Scientist: The target is a DinB family protein from Phaeodactylibacter: MSKKKTLKHLDRADQRLSALLRHLDSRDNATLNQQPSTGGWSVIQIMHHLILAEKASLGYVQKKLSFNPTLKKAGIAAEYRLQLVNLLFLLPKPFQAPAGVGDEALPKEADYQTTKEEWLNNRRALRAFLADLPDERFGRELYKHPLAGKMTLSGMVRFFGTHVKRHLGQIDRTLKDVEA

The starting nanobody, numbered sequentially along its chain, is: QVQLVESGGGSVQAGGSLRLSCAASGSISDIFAMGWFRQAPGKEREGVAALNTNVGITYYANSVKGRFTVSLDNAKNTVYLQMNSLKPEDTALYYCAAADGWWFGTISTRFFDYWGQGTQVTVSA

Predicted structure:
Amino acid sequence: MSKKKTLKHLDRADQRLSALLRHLDSRDNATLNQQPSTGGWSVIQIMHHLILAEKASLGYVQKKLSFNPTLKKAGIAAEYRLQLVNLLFLLPKPFQAPAGVGDEALPKEADYQTTKEEWLNNRRALRAFLADLPDERFGRELYKHPLAGKMTLSGMVRFFGTHVKRHLGQIDRTLKDVEA
Amino acid sequence: QVQLVESGGGSVQAGGSLRLSCAASGSISDIFAMGWFRQAPGKEREGVAALNTNVGITYYANSVKGRFTVSLDNAKNTVYLQMNSLKPEDTALYYCAAADGWWFGTISTRFFDYWGQGTQVTVSA
């Protein structure tokens, strides 16, 4: 049951990613690598930010499993913490999210097709990992979101989807600026 | 619980080099980032460098980029800070820190859960 629900959430996250990639496929590397005139990340850098968050999250889960941990059954508190973090991102600057990945973790320039293939490969690896994991793991607190705290793998996969969604506006604003 | 033990501090003339070490022990499963902070007398503790232990991504404060290098020995659970071209303004108590979480390349104190006692670095003109 929980494994099937988690894979269904991954289907949704992959659909959102596919839609984003189709939107970007018509642009050349120069456009996608150009930083906006107002400052901030290029589209390629936003993609790498999202990729790194997903890689670090899966790495966290895999490392936790390597220690054969005793895991607590997940409750509803994790969902409330995630919703609160999402709400706090709408507030003025004093409620900033943790600093996350800084600019230096992101490449200054990268090839779009290579970046796209890395993301798709990572999503395929995630799907294989989830499919192979014993079902009893899916009801336990195996993941820790840096702001929302401990949650299930279903919560982690939903975060991947909502994280992409949160950056769609930023991507569109960046494209508008660099294509002006 | 995680214990962090710093070593390698000392006195050096400007332009010199030092290498700090920080060995982690205890609940290693709680460590997903390691980093270095510093505090000069009368100043706030500031981030210097950090890395994510799973993906190896690094972060450096602007004041140390190109001069300092953070690295990790996973087998020994030890993070290093190689400090080159040292300046008198680098004089501070240097703290090792570790985080229980997935965020990488961050040097904000609010992300770091475990702290060492510090090792003094003194750079004379």

Where does it sit?

Colleague: Against target helices bearing L52 to F67, a strand with K144, and loops around E104 and P146. Every structure and binding outcome here is a prediction, with no measurement behind it. Each round mutates the template, the best design so far.

Scientist: We begin with D to V at position 100 in CDR3. The aspartate forms a salt bridge and a backbone hydrogen bond with target K144.

Colleague: That brings a large predicted loss, with no reliable placement for the nanobody. Valine cannot pair with lysine, so that charge probably helps anchor the loop.

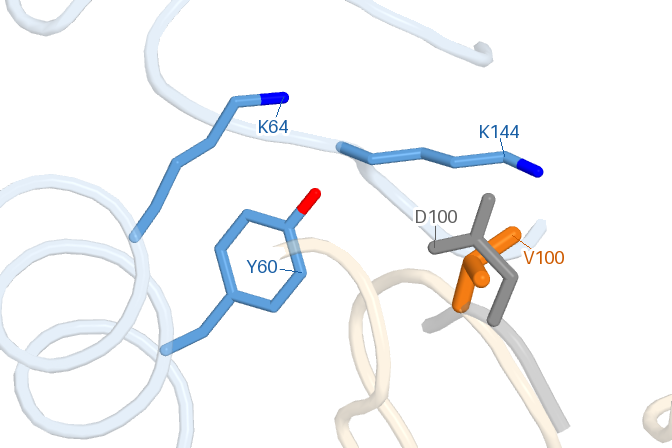
D to V at 100 near target Y60, K64 and K144, with the old side chain gray, the new orange and target residues blue. Only one of the repeated predictions is pictured each time, with dashes for its possible hydrogen bonds; the text goes by what most predictions agree on, which may be fewer bonds.

Scientist: What about D to E at 30 in CDR1 with I to V at 57 in CDR2? D30 pairs with target K64, and I57 touches target L52.

Colleague: The pair ranks higher and becomes the template. E30 finds no lasting partner, while V57 touches target L52 and A105. Binder D100 gains a hydrogen bond to target Y60. The smaller valine may seat better, but neither mutation is isolated.

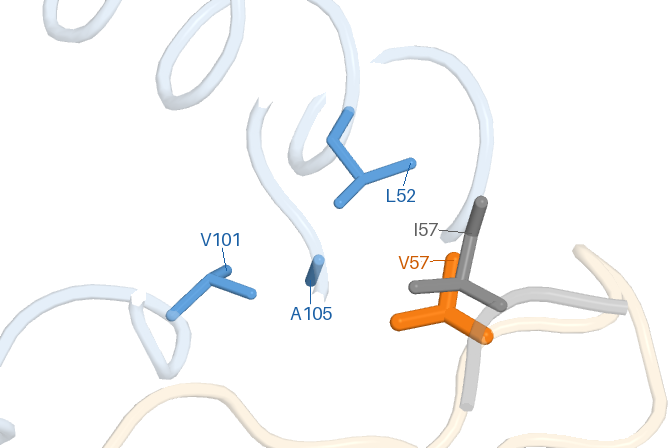
I to V at 57, with target L52, V101 and A105.

Scientist: N to F at 54, in CDR2? The asparagine hydrogen-bonds to target A56's backbone.

Colleague: Computed binding holds level, so N54 stays. The ring meets target A56, G59, Y60 and K63, but neighboring binder valines lose contacts, perhaps cancelling the benefit.

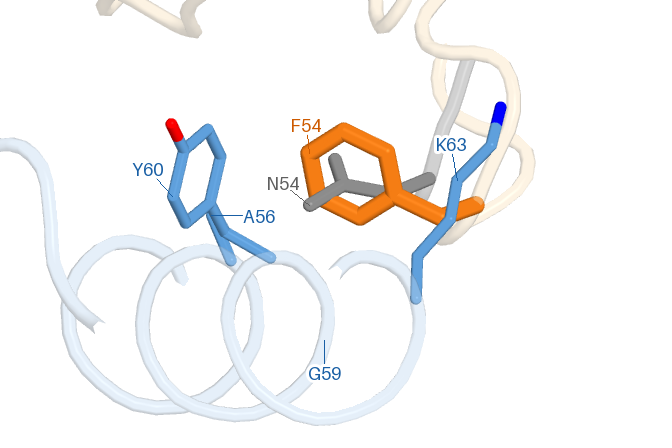
N to F at 54, with target A56, G59, Y60 and K63.

Scientist: W to P at 102, in CDR3? The tryptophan spans target A53, A56, S57, Y143, P146 and F159.

Colleague: It is a large predicted gain, and we keep it. The nanobody repositions, with proline against target Y60, K144 and P146. Binder D100 regains its salt bridge to K144, and binder Y59 bonds to target G102's backbone. A compact, rigid residue probably lets the loop settle better.

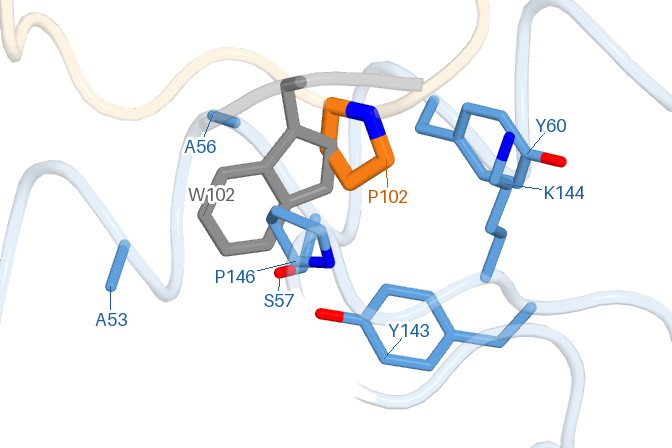
W to P at 102, with target A56, Y60, K144 and P146.

Scientist: N to V at 54 with G to A at 101? N54 now touches target G59 and K63, while G101 grazes target Y60 and K144.

Colleague: Computed binding goes up, and both enter the template. V54 keeps the G59 contact, and A101 rests on target K144 and P146. The added methyl may fill a gap and steady CDR3, though either mutation could be responsible.

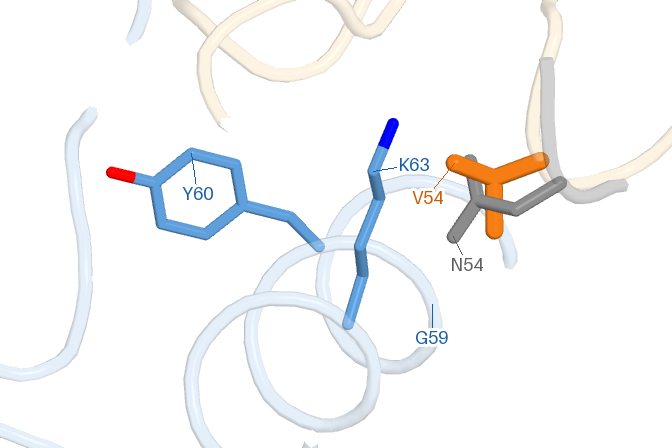
N to V at 54, with target G59, Y60 and K63.

Scientist: E to D at 30, where the glutamate has no regular partner?

Colleague: The ranking is unmoved, so E30 remains. Aspartate restores the salt bridge to target K64, which seems to be worth little, perhaps because water competes for both charges.

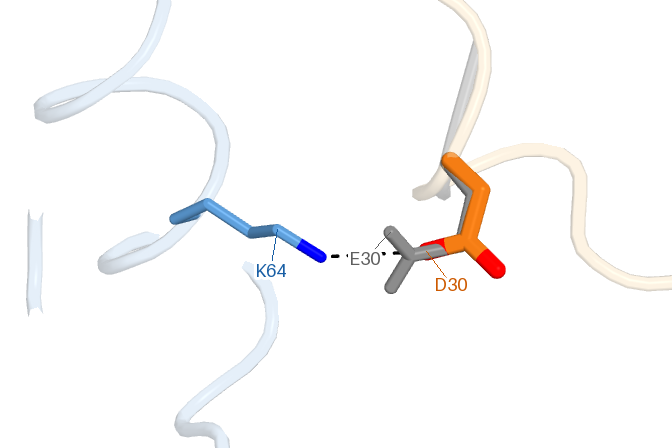
E to D at 30, with target K64.

Scientist: I to T at 28 with V to I at 55? I28 brushes target K63, and V55 touches target K55.

Colleague: There is no clear predicted change, and neither is kept. T28 stays marginal. I55 adds target A56, but two CDR3 contacts disappear, possibly offsetting it.

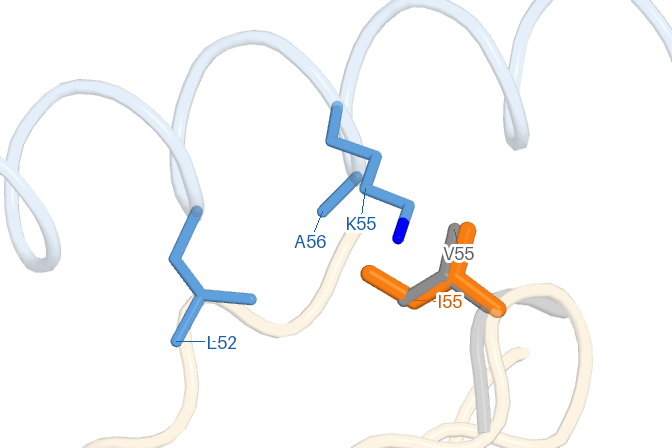
V to I at 55, with target L52, K55 and A56.

Scientist: F to L at 32, in CDR1? The ring lies against target Y60, K63 and K64.

Colleague: This ranks lower. Leucine no longer reaches K64, binder D100 switches from target K144 to K64, and CDR3 loses hydrogen bonds to target E104 and A105. The ring probably supports the neighboring loop's position.

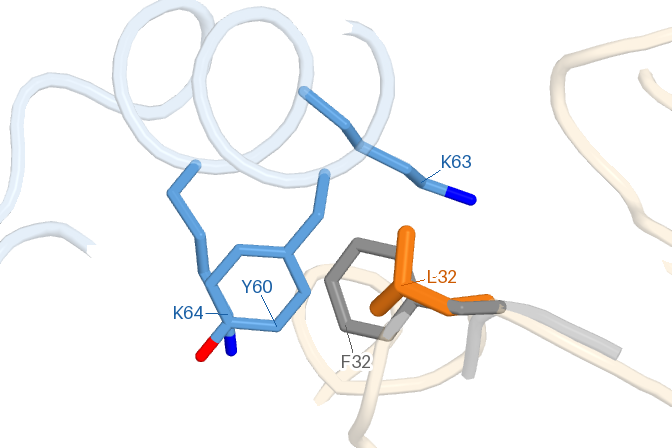
F to L at 32, with target Y60, K63 and K64.

Scientist: A to P at 101 with P to W at 102? A101 touches target K144 and P146; P102 now meets target A56, S57, Y60, Y143 and K144.

Colleague: Computed binding goes down sharply. P101 keeps alanine's contacts and W102 reaches target A53, but the nanobody moves, and binder F104 leaves target P146 and F159. Tryptophan's bulk is a likely cause, given its earlier showing, though P101 may contribute.

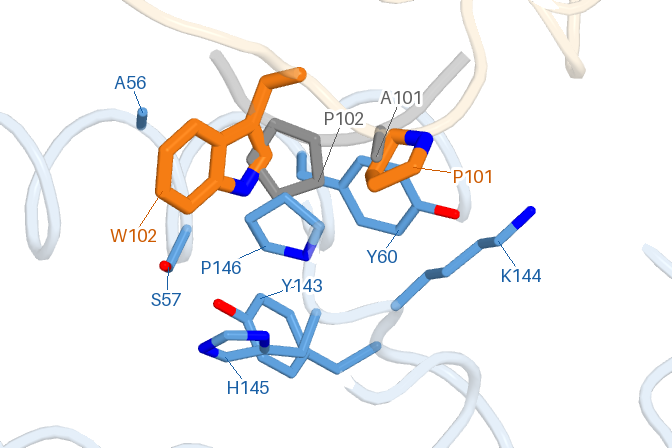
A to P at 101 and P to W at 102, with target Y60, K144 and P146.

Scientist: I to V at 28 with S to R at 29? I28 skims target K63, and S29 touches target F67.

Colleague: They rank alongside the template, which stands. V28 still only skims K63, while R29 keeps F67 and adds a backbone hydrogen bond to K63. This edge of CDR1 appears tolerant.

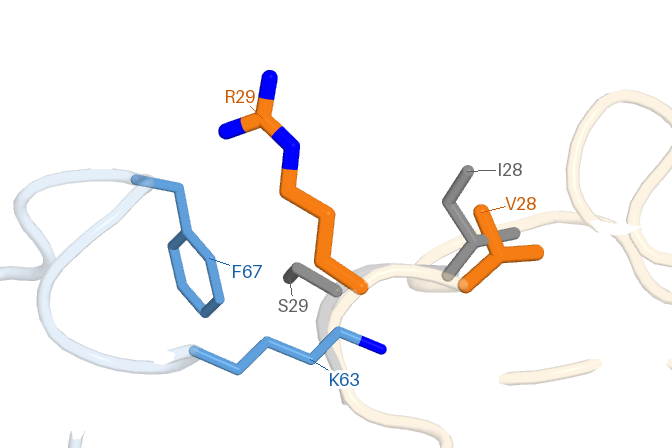
I to V at 28 and S to R at 29, with target K63 and F67.

Scientist: T to L at 106, in CDR3? Threonine touches target A99 and hydrogen-bonds to target E104.

Colleague: The predicted loss is large. Leucine just grazes target V101, and binder G105 and I107 lose their backbone bonds to target A105 and D103. A small polar side chain probably keeps the two loops aligned.

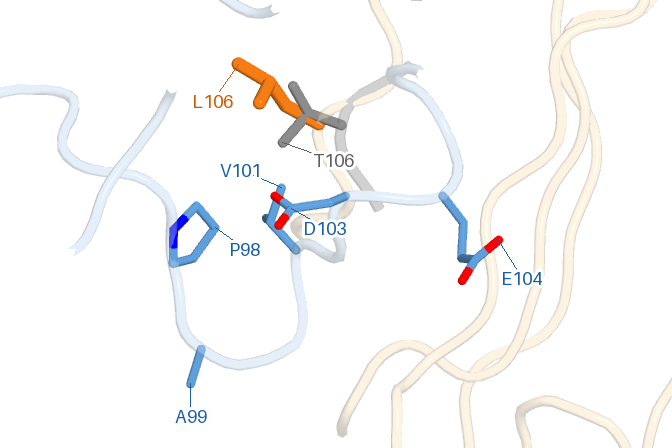
T to L at 106, with target A99, V101, D103 and E104.

Scientist: F to L at 32 with V to P at 57? F32 contacts target Y60, K63 and K64; V57 contacts target L52.

Colleague: Together they rank lower. P57 touches target L52 and A105, but L32 again misses K64, and the same CDR3 bonds vanish. The leucine alone could account for this.

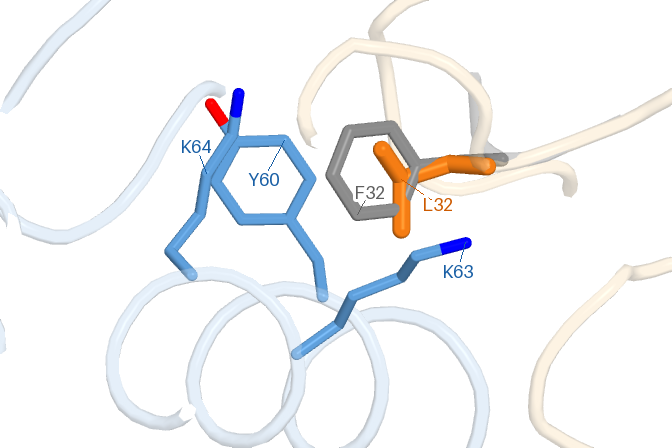
F to L at 32, with target Y60, K63 and K64.

Scientist: S to M at 29 with I to L at 31? S29 meets target F67, and I31 makes a backbone hydrogen bond to target K63.

Colleague: Computed binding goes down. Both contacts survive, yet CDR3 loses its contacts at binder A101 with target P146, at P102 with target S57, and at G105 with target A105. The local contacts don't explain why.

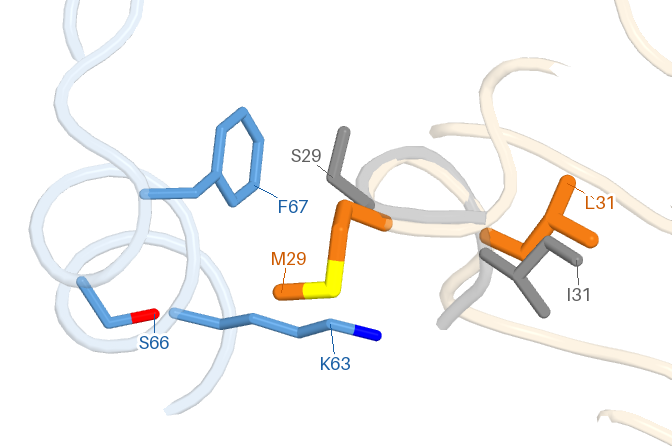
S to M at 29 and I to L at 31, with target K63, S66 and F67.

Scientist: V to L at 55 with G to D at 105? V55 touches target K55, and G105 bonds backbone to backbone with target A105.

Colleague: The design ranks far lower, and the nanobody sits differently. L55 adds target A56, while D105 loses the backbone bond and only brushes target H49, P98 and V101. A charged side chain probably fits poorly where backbones meet, though the mutations aren't separated.

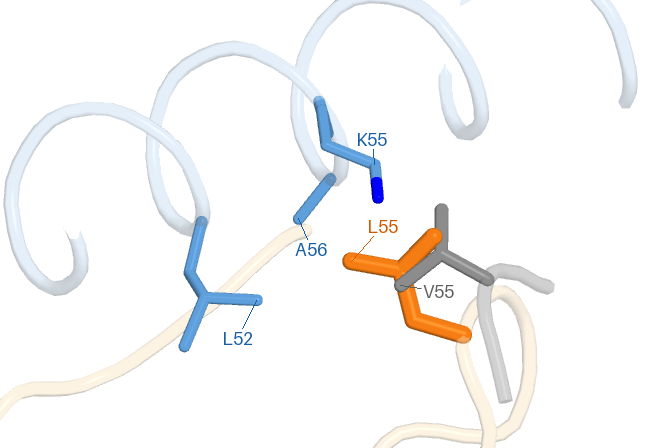
V to L at 55, with target L52, K55 and A56.

Scientist: S to G at 29, where serine lies against target F67?

Colleague: Predicted binding is essentially unchanged, and serine stays. Glycine makes only faint contact with target K63 and F67, so this side chain seems to contribute little.

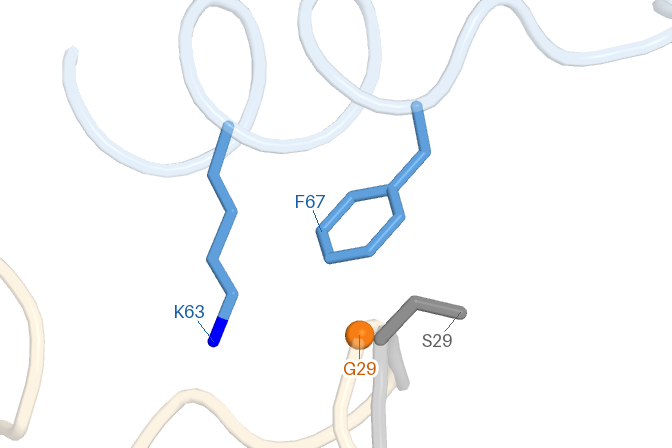
S to G at 29, with target K63 and F67.

Scientist: Y to P at 59 with P to V at 102? Y59 bonds to target G102's backbone and covers target D103 to A105. P102 sits among target A56, S57, Y60, Y143 and K144.

Colleague: That gives a predicted loss. P59 nearly loses touch with the target loop. V102 gains a backbone bond to target K144, but CDR3's bonds to target E104 and A105 go. Losing tyrosine's reach or proline's rigidity could each explain it.

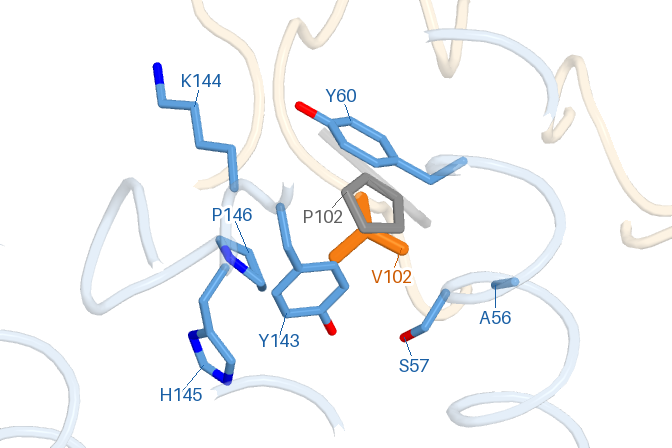
P to V at 102, with target A56, Y60, Y143 and K144.

Scientist: Which design comes out best?

Colleague: The template carrying E30, V54, V57, A101 and P102. It ranks far higher than the start, with a confidently predicted interface: QVQLVESGGGSVQAGGSLRLSCAASGSISEIFAMGWFRQAPGKEREGVAALNTVVGVTYYANSVKGRFTVSLDNAKNTVYLQMNSLKPEDTALYYCAAADAPWFGTISTRFFDYWGQGTQVTVSA

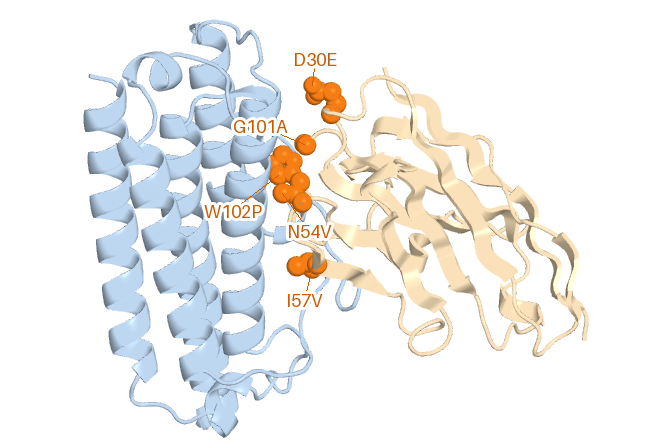
The final complex, with the target pale blue, the binder pale orange and changed side chains as orange spheres.

Scientist: So what does this target want?

Colleague: The predictions favor a CDR3 with aspartate at 100 facing target K144, compact proline at 102, and F104 against target P146 and F159. Binder G105, T106 and I107 hydrogen-bond along target D103 to A105, with binder Y59 alongside, and position 32 prefers its aromatic ring. Small nonpolar residues at 54, 57 and 101 fit, though each arrived in a pair, while 28 to 30 look fairly tolerant. Avoid valine at 100, tryptophan at 102, leucine at 32 or 106, and probably a charge at 105.